The target is a DUF1433 domain-containing protein from Listeriaceae.

Target sequence: MKEKENQKAEDELAELIAIEKPRIEKYFKYNFIGVNQVTVTGAEIHPTGIPHIKGYVNNDKDLYFNAAVHKDHFDGDLSIPYELEEKQKSDLSVLEIEEHEKGNKE

Starting antibody Fv, with VH and VL each numbered sequentially: VH: QVQLVQSGAEVKKPGASVKVSCKASGYTFDNYAFHWVRQAPGQGLEWMGYIYSKFSVAKYNEKFRGKATMTSDTSASTAYMELSSLRSDDTAVYYCARVKDYGVGFAYWGQGTTVTVSS VL: DIVMTQSPSTLSASVGDRVTITCKASQDISDELAWYQQKPGKAPKLLISDADTLQSGVPSRFSGSGSGTEFTLTISSLQPDDFATYFCQQFSDDSVTFGQGTKLEIK

Predicted complex (target, then binder):
Amino acid sequence: MKEKENQKAEDELAELIAIEKPRIEKYFKYNFIGVNQVTVTGAEIHPTGIPHIKGYVNNDKDLYFNAAVHKDHFDGDLSIPYELEEKQKSDLSVLEIEEHEKGNKE
Amino acid sequence: QVQLVQSGAEVKKPGASVKVSCKASGYTFDNYAFHWVRQAPGQGLEWMGYIYSKFSVAKYNEKFRGKATMTSDTSASTAYMELSSLRSDDTAVYYCARVKDYGVGFAYWGQGTTVTVSS
Amino acid sequence: DIVMTQSPSTLSASVGDRVTITCKASQDISDELAWYQQKPGKAPKLLISDADTLQSGVPSRFSGSGSGTEFTLTISSLQPDDFATYFCQQFSDDSVTFGQGTKLEIK
Repeated sequence: MKEKENQKAEDELAELIAIEKPRIEKYFKYNFIGVNQVTVTGAEIHPTGIPHIKGYVNNDKDLYFNAAVHKDHFDGDLSIPYELEEKQKSDLSVLEIEEHEKGNKE
Repeated sequence: QVQLVQSGAEVKKPGASVKVSCKASGYTFDNYAFHWVRQAPGQGLEWMGYIYSKFSVAKYNEKFRGKATMTSDTSASTAYMELSSLRSDDTAVYYCARVKDYGVGFAYWGQGTTVTVSS
Repeated sequence: DIVMTQSPSTLSASVGDRVTITCKASQDISDELAWYQQKPGKAPKLLISDADTLQSGVPSRFSGSGSGTEFTLTISSLQPDDFATYFCQQFSDDSVTFGQGTKLEIK
């Protein structure tokens, strides 16, 4: 019973990663200078009860991130160290980026 | 507008059980965990746990494991907490709460449900 | 479990006073701390999130500071509406514990 419940929760978090990793990658690609690779190391439910996806960028574990998934999807709520924050050039949400991309398809 | 509306006050005998409800409106029910917090008369706040239906997760403060059972009904946008084997020291106000959209903190609270356990 | 210890337990003050309430965590909680105000018979009201972020609709006389293990809630000029009980809460581990509360009373 307990092992089956844990497996269900693990499966849901793995599905969350699969859905949200492309959105996190897009956010970094548009808003940061020099972020070429995103590695997700896992997901967990934060003590607030909000899902978080963790990882790092550019194969550098010191450039870590913690992405909070509010509401339906990751949309820009990101906790990062100062060294990664220095690479940030904008703060467009993923929804705004998608709107921007639609406007540029001509 | 986010609202949490709880069921009414309950008076119970020791050994009975009670089920408190918390109906949510103004947002997508499955997108947030529901926390339960109790406050005994003249006392501080105690976090009891949360339920997050979307991820099939219920987390309990160990103090309340076996005492409290948290469930939900997504179709009714309602969270429930059942207290079993009631004792007089279970007398308290029980709140449901939801976190703010960003950062930490419970931004939304139900009005509280007073449960009185007396012989 | 992370223990949150508030001081003082009770504080007497007059309208216009500057008051400070402290909360100490038993271990590093970064900035994952919230402050609440509670009046008798009412649910708590969130004042401050993430140690120092003032919530919408909360008067600017309220402020929060701190990081790690020590945190402060300050009311710069006490108003009659501010007499209440104040709680801190940590969100750094699975227990999400509250401080025991500080009752702010009229002098």

All structures and binding outcomes here are computed predictions, and none has been measured.

What does VH p.Tyr52Ile/p.Asp101Tyr/p.Tyr102Thr do? VH Tyr52 rests on target Gly49 and Pro51, VH Asp101 touches target Lys71 and makes a backbone hydrogen bond to target His70, and VH Tyr102 meets target His70 and Asp77. The variant ranks worse than the parent sequence, meaning the best design so far. It has no reliable pose; losing two aromatic rings may cost packing, but no replacement can be singled out.

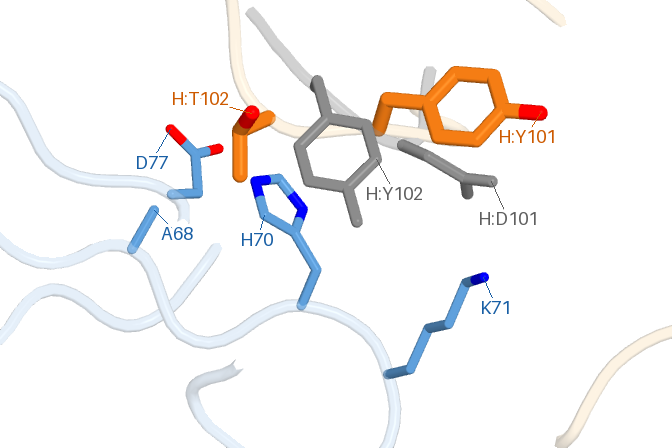
VH p.Asp101Tyr/p.Tyr102Thr overlaid on the parent pose, with old side chains gray, new ones orange, and target His70, Lys71 and Asp77 blue. Dashes in these pictures mark polar contacts in a single prediction; a bond that most other predictions lack is treated as absent in the text.

How does VL p.Asp94Tyr fare? VL Asp94 only grazes target Pro47. The replacement is predicted to be damaging. Its contacts are uncertain, though a bulky ring may fit poorly at this edge.

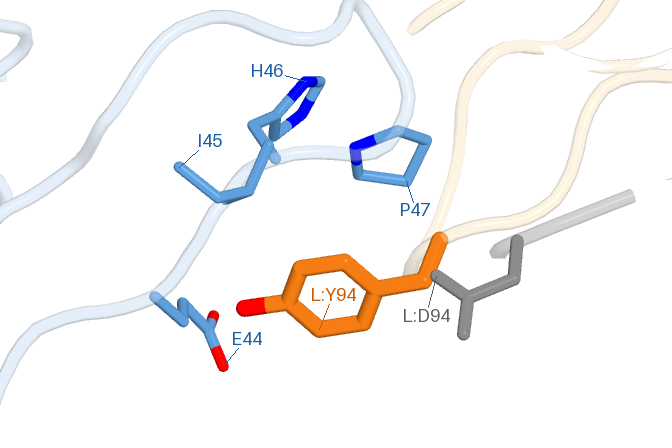
VL p.Asp94Tyr on the parent pose, near target His46 and Pro47.

What about VH p.Tyr50Arg/p.Ser56Asp with VL p.Asp94Ala? VH Tyr50 lies against target Ile45 and Gly49, VH Ser56 hydrogen-bonds to target Lys8, and VL Asp94 brushes target Pro47. This combination ranks worse and cannot be placed with confidence. One possible cost is putting a charged arginine against hydrophobic target Ile45.

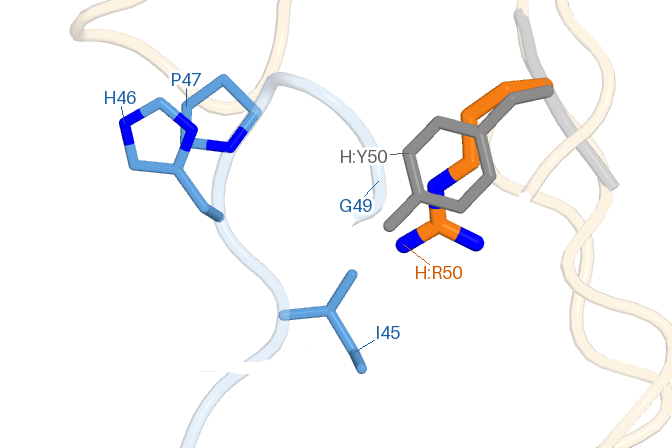
VH p.Tyr50Arg on the parent pose, with target Ile45, Pro47 and Gly49.

What follows from VH p.Lys54Asp/p.Val57Ile? VH Lys54 skims target Glu12, Lys71 and Asp72, while VH Val57 just reaches target Ala9. The pair ranks worse. No dependable pose emerges, but an aspartate might be repelled by the two nearby target acids.

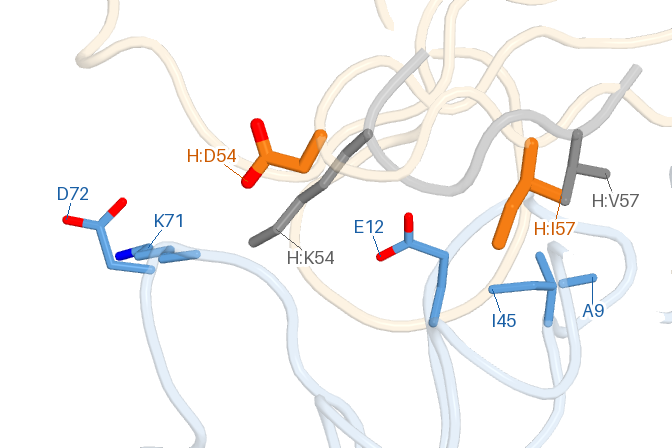
VH p.Lys54Asp/p.Val57Ile with target Ala9, Glu12, Lys71 and Asp72.

Does VH p.Phe34Met matter? VH Phe34, in CDR-H1, makes no lasting contact with the target. The replacement is predicted to be advantageous and joins the parent sequence. Methionine has no steady contact either, but VH Val57 now packs against target Ala9 and VH Glu62 forms a salt bridge with target Lys2, while VH Ser56 loses its hydrogen bond to target Lys8. The effect is probably indirect, perhaps because a more flexible side chain lets the loops settle differently.

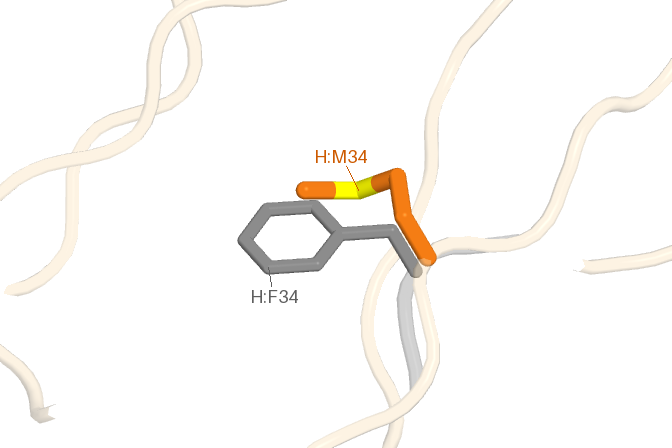
VH p.Phe34Met, with no target residue near enough to draw.

How does VL p.Asp94Tyr behave in this new parent sequence? VL Asp94 still makes only glancing contact with target Pro47. The variant ranks far worse, again without a trustworthy pose. Tyrosine seems unsuited to this spot in either background.

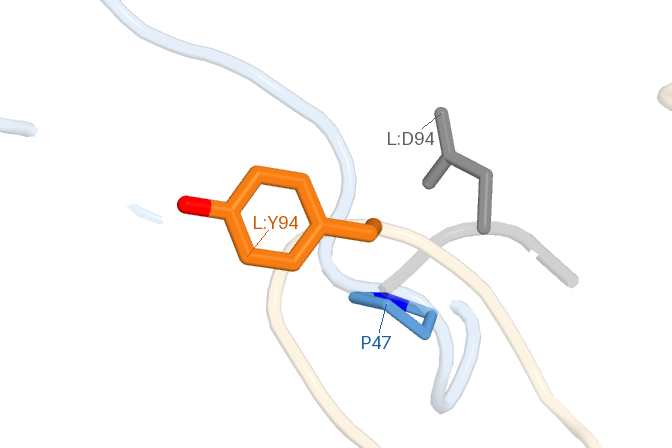
VL p.Asp94Tyr on the parent pose, beside target Pro47.

What happens with VL p.Phe91Leu? The ring of VL Phe91, in CDR-L3, presses on target Thr48. The replacement is predicted to be strongly damaging. Its contacts are unresolved; with the surrounding loops as they stand, the smaller leucine may leave that threonine poorly covered.

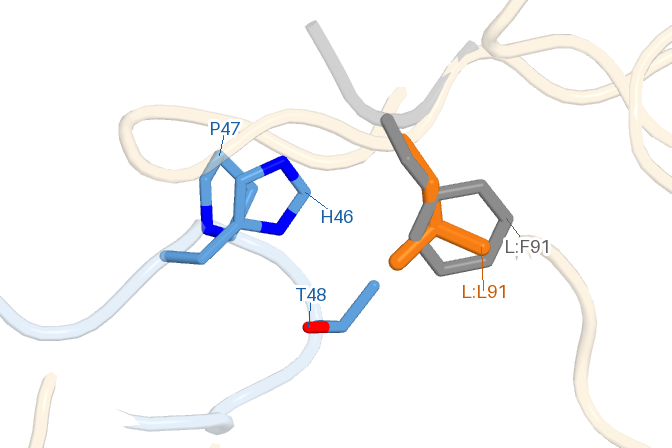
VL p.Phe91Leu on the parent pose, with target His46, Pro47 and Thr48.

And VL p.Phe91Gln? It removes the same ring from target Thr48. This variant also ranks far worse and has no reliable placement. A polar amide is plausibly a poor substitute for nonpolar packing.

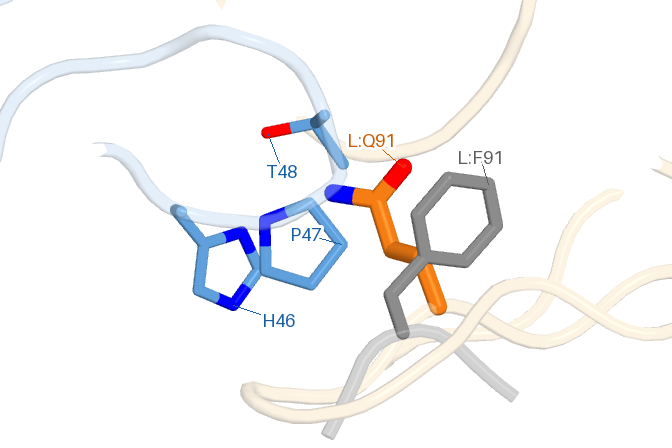
VL p.Phe91Gln with target His46, Pro47 and Thr48.

Where does VH p.Tyr52Phe/p.Val104Pro lead? In the parent sequence, VH Tyr52 contacts target Pro51 and VH Val104 contacts target Thr48. The variant ranks better, and both replacements are carried forward. VH Phe52 spans target Ile45, Gly49 and Pro51, and VH Pro104 stays on target Thr48. VH Tyr50 gains target Pro47, VH Tyr32 moves from target Ile50 to Lys71, VH Val57 moves from target Ala9 to Ile45, and the VH Glu62 salt bridge disappears. Dropping the hydroxyl may suit this nonpolar patch, and proline may stiffen CDR-H3, but their contributions cannot be separated.

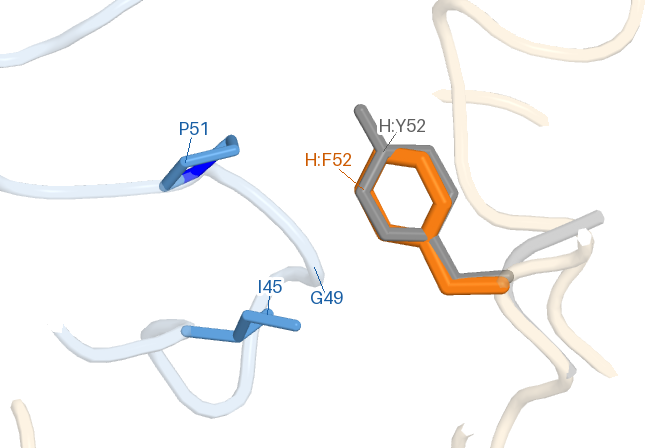
VH p.Tyr52Phe with target Ile45, Gly49 and Pro51.

What of VH p.His35Thr/p.Asp101Trp with VL p.Val96His? VH His35 touches target Thr48 and hydrogen-bonds to its backbone, VH Asp101 now only grazes target His70 and Lys71, and VL Val96 sits on target Pro47. The set is predicted to be very damaging. No clear pose results; among other possibilities, threonine may be too short to keep the hydrogen bond.

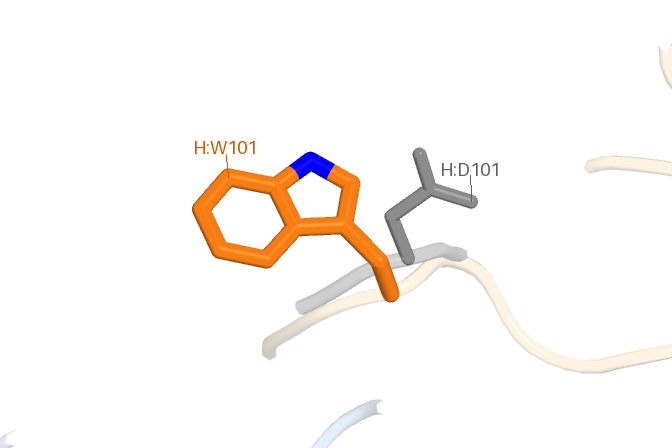
VH p.Asp101Trp on the parent pose, with no target residue near enough to draw.

Does VH p.Ser53Thr make a difference? VH Ser53, in CDR-H2, has no stable target contact. The variant ranks far worse, with its pose undetermined. Contacts do not explain this, although the added methyl group might disturb the loop.

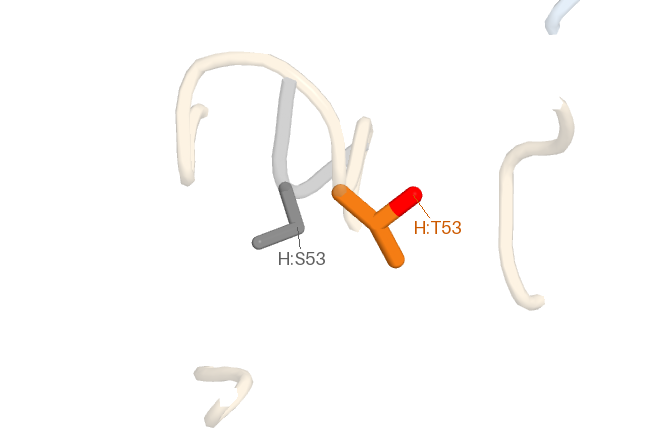
VH p.Ser53Thr on the parent pose, with no target residue in range.

How does VH p.Ala33His with VL p.Asp94Phe/p.Ser95Arg compare? VH Ala33 sits against target Gly49, and both VL residues brush target Pro47. It ranks far worse and yields no convincing pose. Histidine may not fit where alanine approaches the target so closely, though the larger VL side chains could also be responsible.

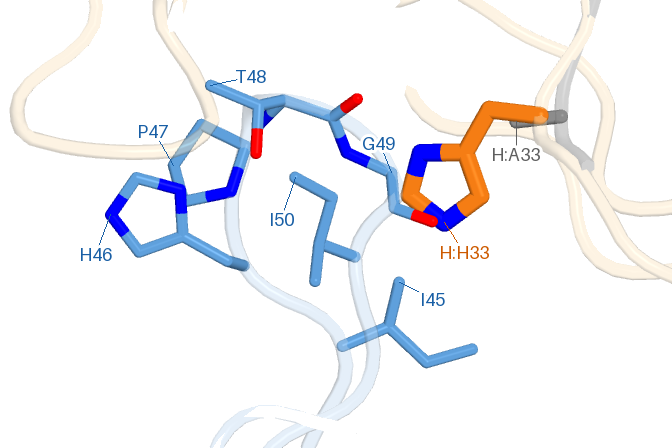
VH p.Ala33His on the parent pose, with target Ile45 through Ile50.

What comes of VH p.Gly103Tyr with VL p.Asp94Arg/p.Ser95Pro? The backbone of VH Gly103 hydrogen-bonds to target His70, while the VL pair lightly touches target Pro47. The prediction is that this is strongly damaging, and the new contacts are uncertain. Glycine may permit a backbone shape that tyrosine resists, but this variant does not isolate that effect.

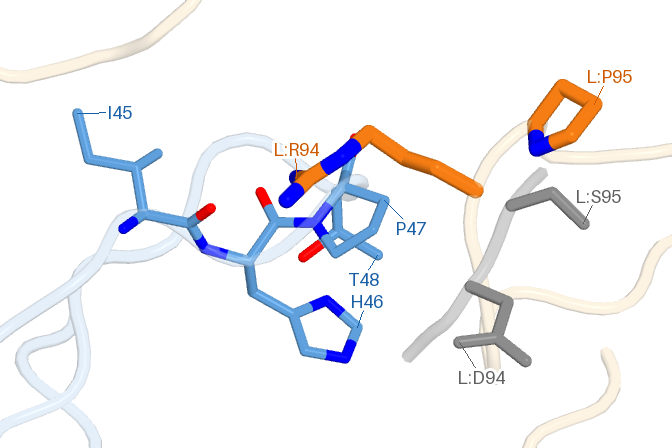
VL p.Asp94Arg/p.Ser95Pro on the parent pose, with target Ile45 through Thr48.

What does VH p.Phe55Met with VL p.Ser95Val change? VH Phe55 lies across target Glu12, Leu13, Ile45 and Pro51, and VL Ser95 skims target Pro47. The variant ranks far worse. VH Met55 trades target Pro51 for Leu16, and VL Val95 has no steady contact. VH Tyr102 gains a hydrogen bond to target Lys71, but VH Tyr50 and VH Lys59 both leave target Pro47. A flat ring may bridge the target's helix and strands better than a flexible chain, although the valine could share the blame.

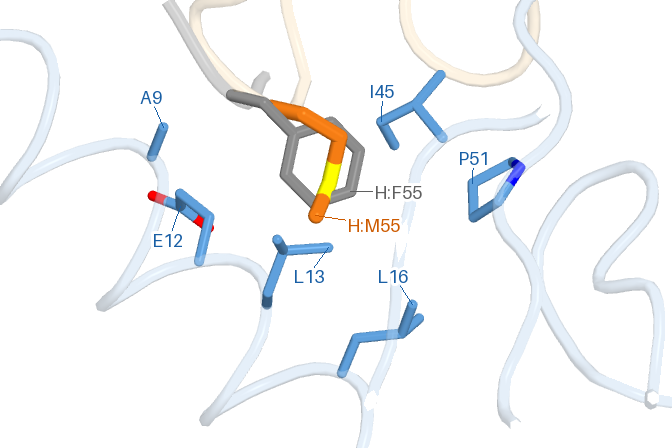
VH p.Phe55Met with target Glu12, Leu13, Leu16, Ile45 and Pro51.

How about VL p.Phe91Leu/p.Asp93Glu/p.Ser95Pro? VL Phe91 rests on target Thr48, VL Asp93 touches and hydrogen-bonds to target His46, and VL Ser95 grazes target Pro47. The trio is predicted to be advantageous and becomes part of the parent sequence. VL Leu91 keeps target Thr48, VL Glu93 only brushes target Pro47, and VL Pro95 makes no lasting contact. VL Glu32 takes over the hydrogen bond to target His46 and VH Val99 gains target Thr48, while VH Tyr50 and VH Lys59 lose target Pro47. Leucine alone ranks far worse in an earlier background, so its effect likely depends on its neighbors, whether a reshaped CDR-L3 or the intervening VH replacements.

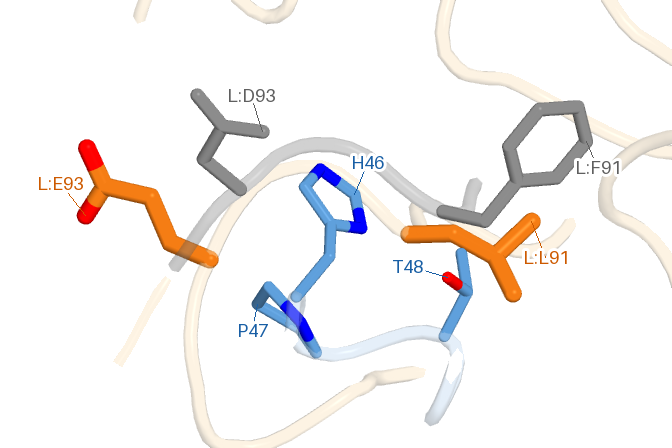
VL p.Phe91Leu/p.Asp93Glu with target His46, Pro47 and Thr48.

What is the effect of VH p.Phe55Tyr/p.Tyr102Ser with VL p.Val96Phe? VH Phe55 covers target Glu12, Leu13, Ile45 and Pro51, VH Tyr102 lies on target His70 and Lys71, and VL Val96 meets target Pro47. This variant ranks far worse and cannot be positioned reliably. A buried hydroxyl, a lost ring or crowding at target Pro47 could each contribute.

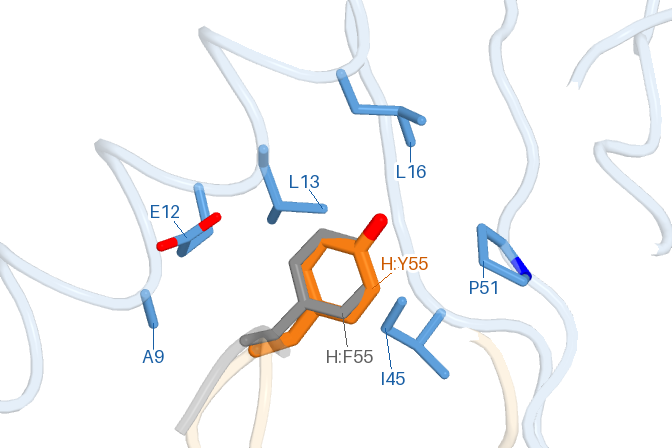
VH p.Phe55Tyr on the parent pose, with target Glu12, Leu13, Ile45 and Pro51.

How does VH p.Phe52Lys/p.Lys54Arg rank? VH Phe52 covers target Ile45, Gly49 and Pro51, and VH Lys54 just reaches target Glu12. It ranks far worse. VH Lys52 forms a salt bridge with target Glu12 and a hydrogen bond to the target Gly49 backbone, and VH Arg54 pairs with target Glu15. Among the shifts nearby, VH Tyr50 and VH Phe55 both lose target Ile45, and the latter also loses target Leu13. The new charge pairs apparently do not repay the lost hydrophobic packing.

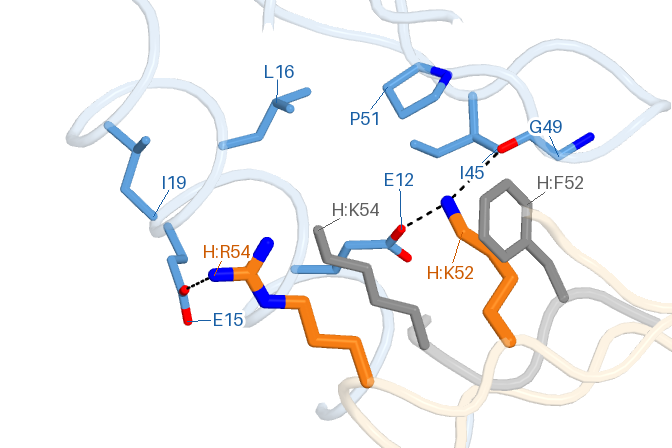
VH p.Phe52Lys/p.Lys54Arg with target Glu12, Glu15, Ile45, Gly49 and Pro51.

The best design overall carries VH p.Phe34Met/p.Tyr52Phe/p.Val104Pro and VL p.Phe91Leu/p.Asp93Glu/p.Ser95Pro. It ranks far better than the start, and its interface is predicted with confidence.

Final design: VH: QVQLVQSGAEVKKPGASVKVSCKASGYTFDNYAMHWVRQAPGQGLEWMGYIFSKFSVAKYNEKFRGKATMTSDTSASTAYMELSSLRSDDTAVYYCARVKDYGPGFAYWGQGTTVTVSS VL: DIVMTQSPSTLSASVGDRVTITCKASQDISDELAWYQQKPGKAPKLLISDADTLQSGVPSRFSGSGSGTEFTLTISSLQPDDFATYFCQQLSEDPVTFGQGTKLEIK

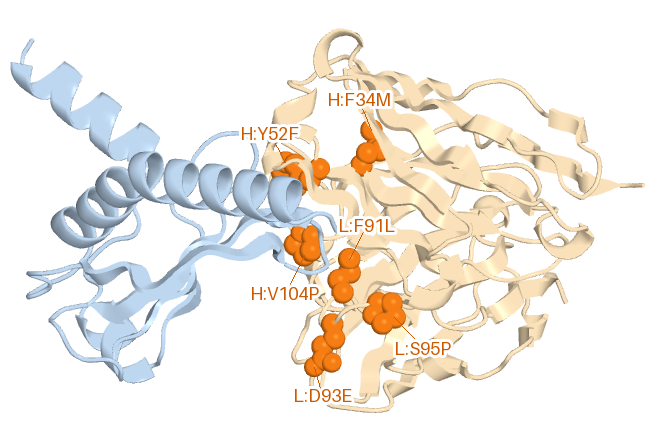
The final complex, with the target pale blue, the binder pale orange and the replaced side chains as orange spheres.

The predictions favor a binder that closely surrounds target Ile45 through Pro51. Aromatic rings at VH 50, 52 and 55 cover the nonpolar patch around target Ile45, with VH Phe55 also reaching the target helix. Small VH Ala33 fits against target Gly49, VL Val96 meets target Pro47, and nonpolar VH Val99, VH Pro104 and VL Leu91 enclose target Thr48. Hydrogen bonds run from VH His35 to the target Thr48 backbone, VL Glu32 to target His46, VH Ser56 to target Lys8, and the VH Gly103 backbone to target His70, where the VH Tyr102 ring also packs. Away from direct contact, the predictions prefer methionine to phenylalanine at VH 34 and serine to threonine at VH 53.

They disfavor tyrosine at VL 94, glutamine at VL 91, and leucine there without its accompanying replacements. On the less certain evidence of combined replacements, they also disfavor positive charges at VH 50 or 52, departures from phenylalanine at VH 55, and bulky side chains at VH 33, VH 103 or VL 96.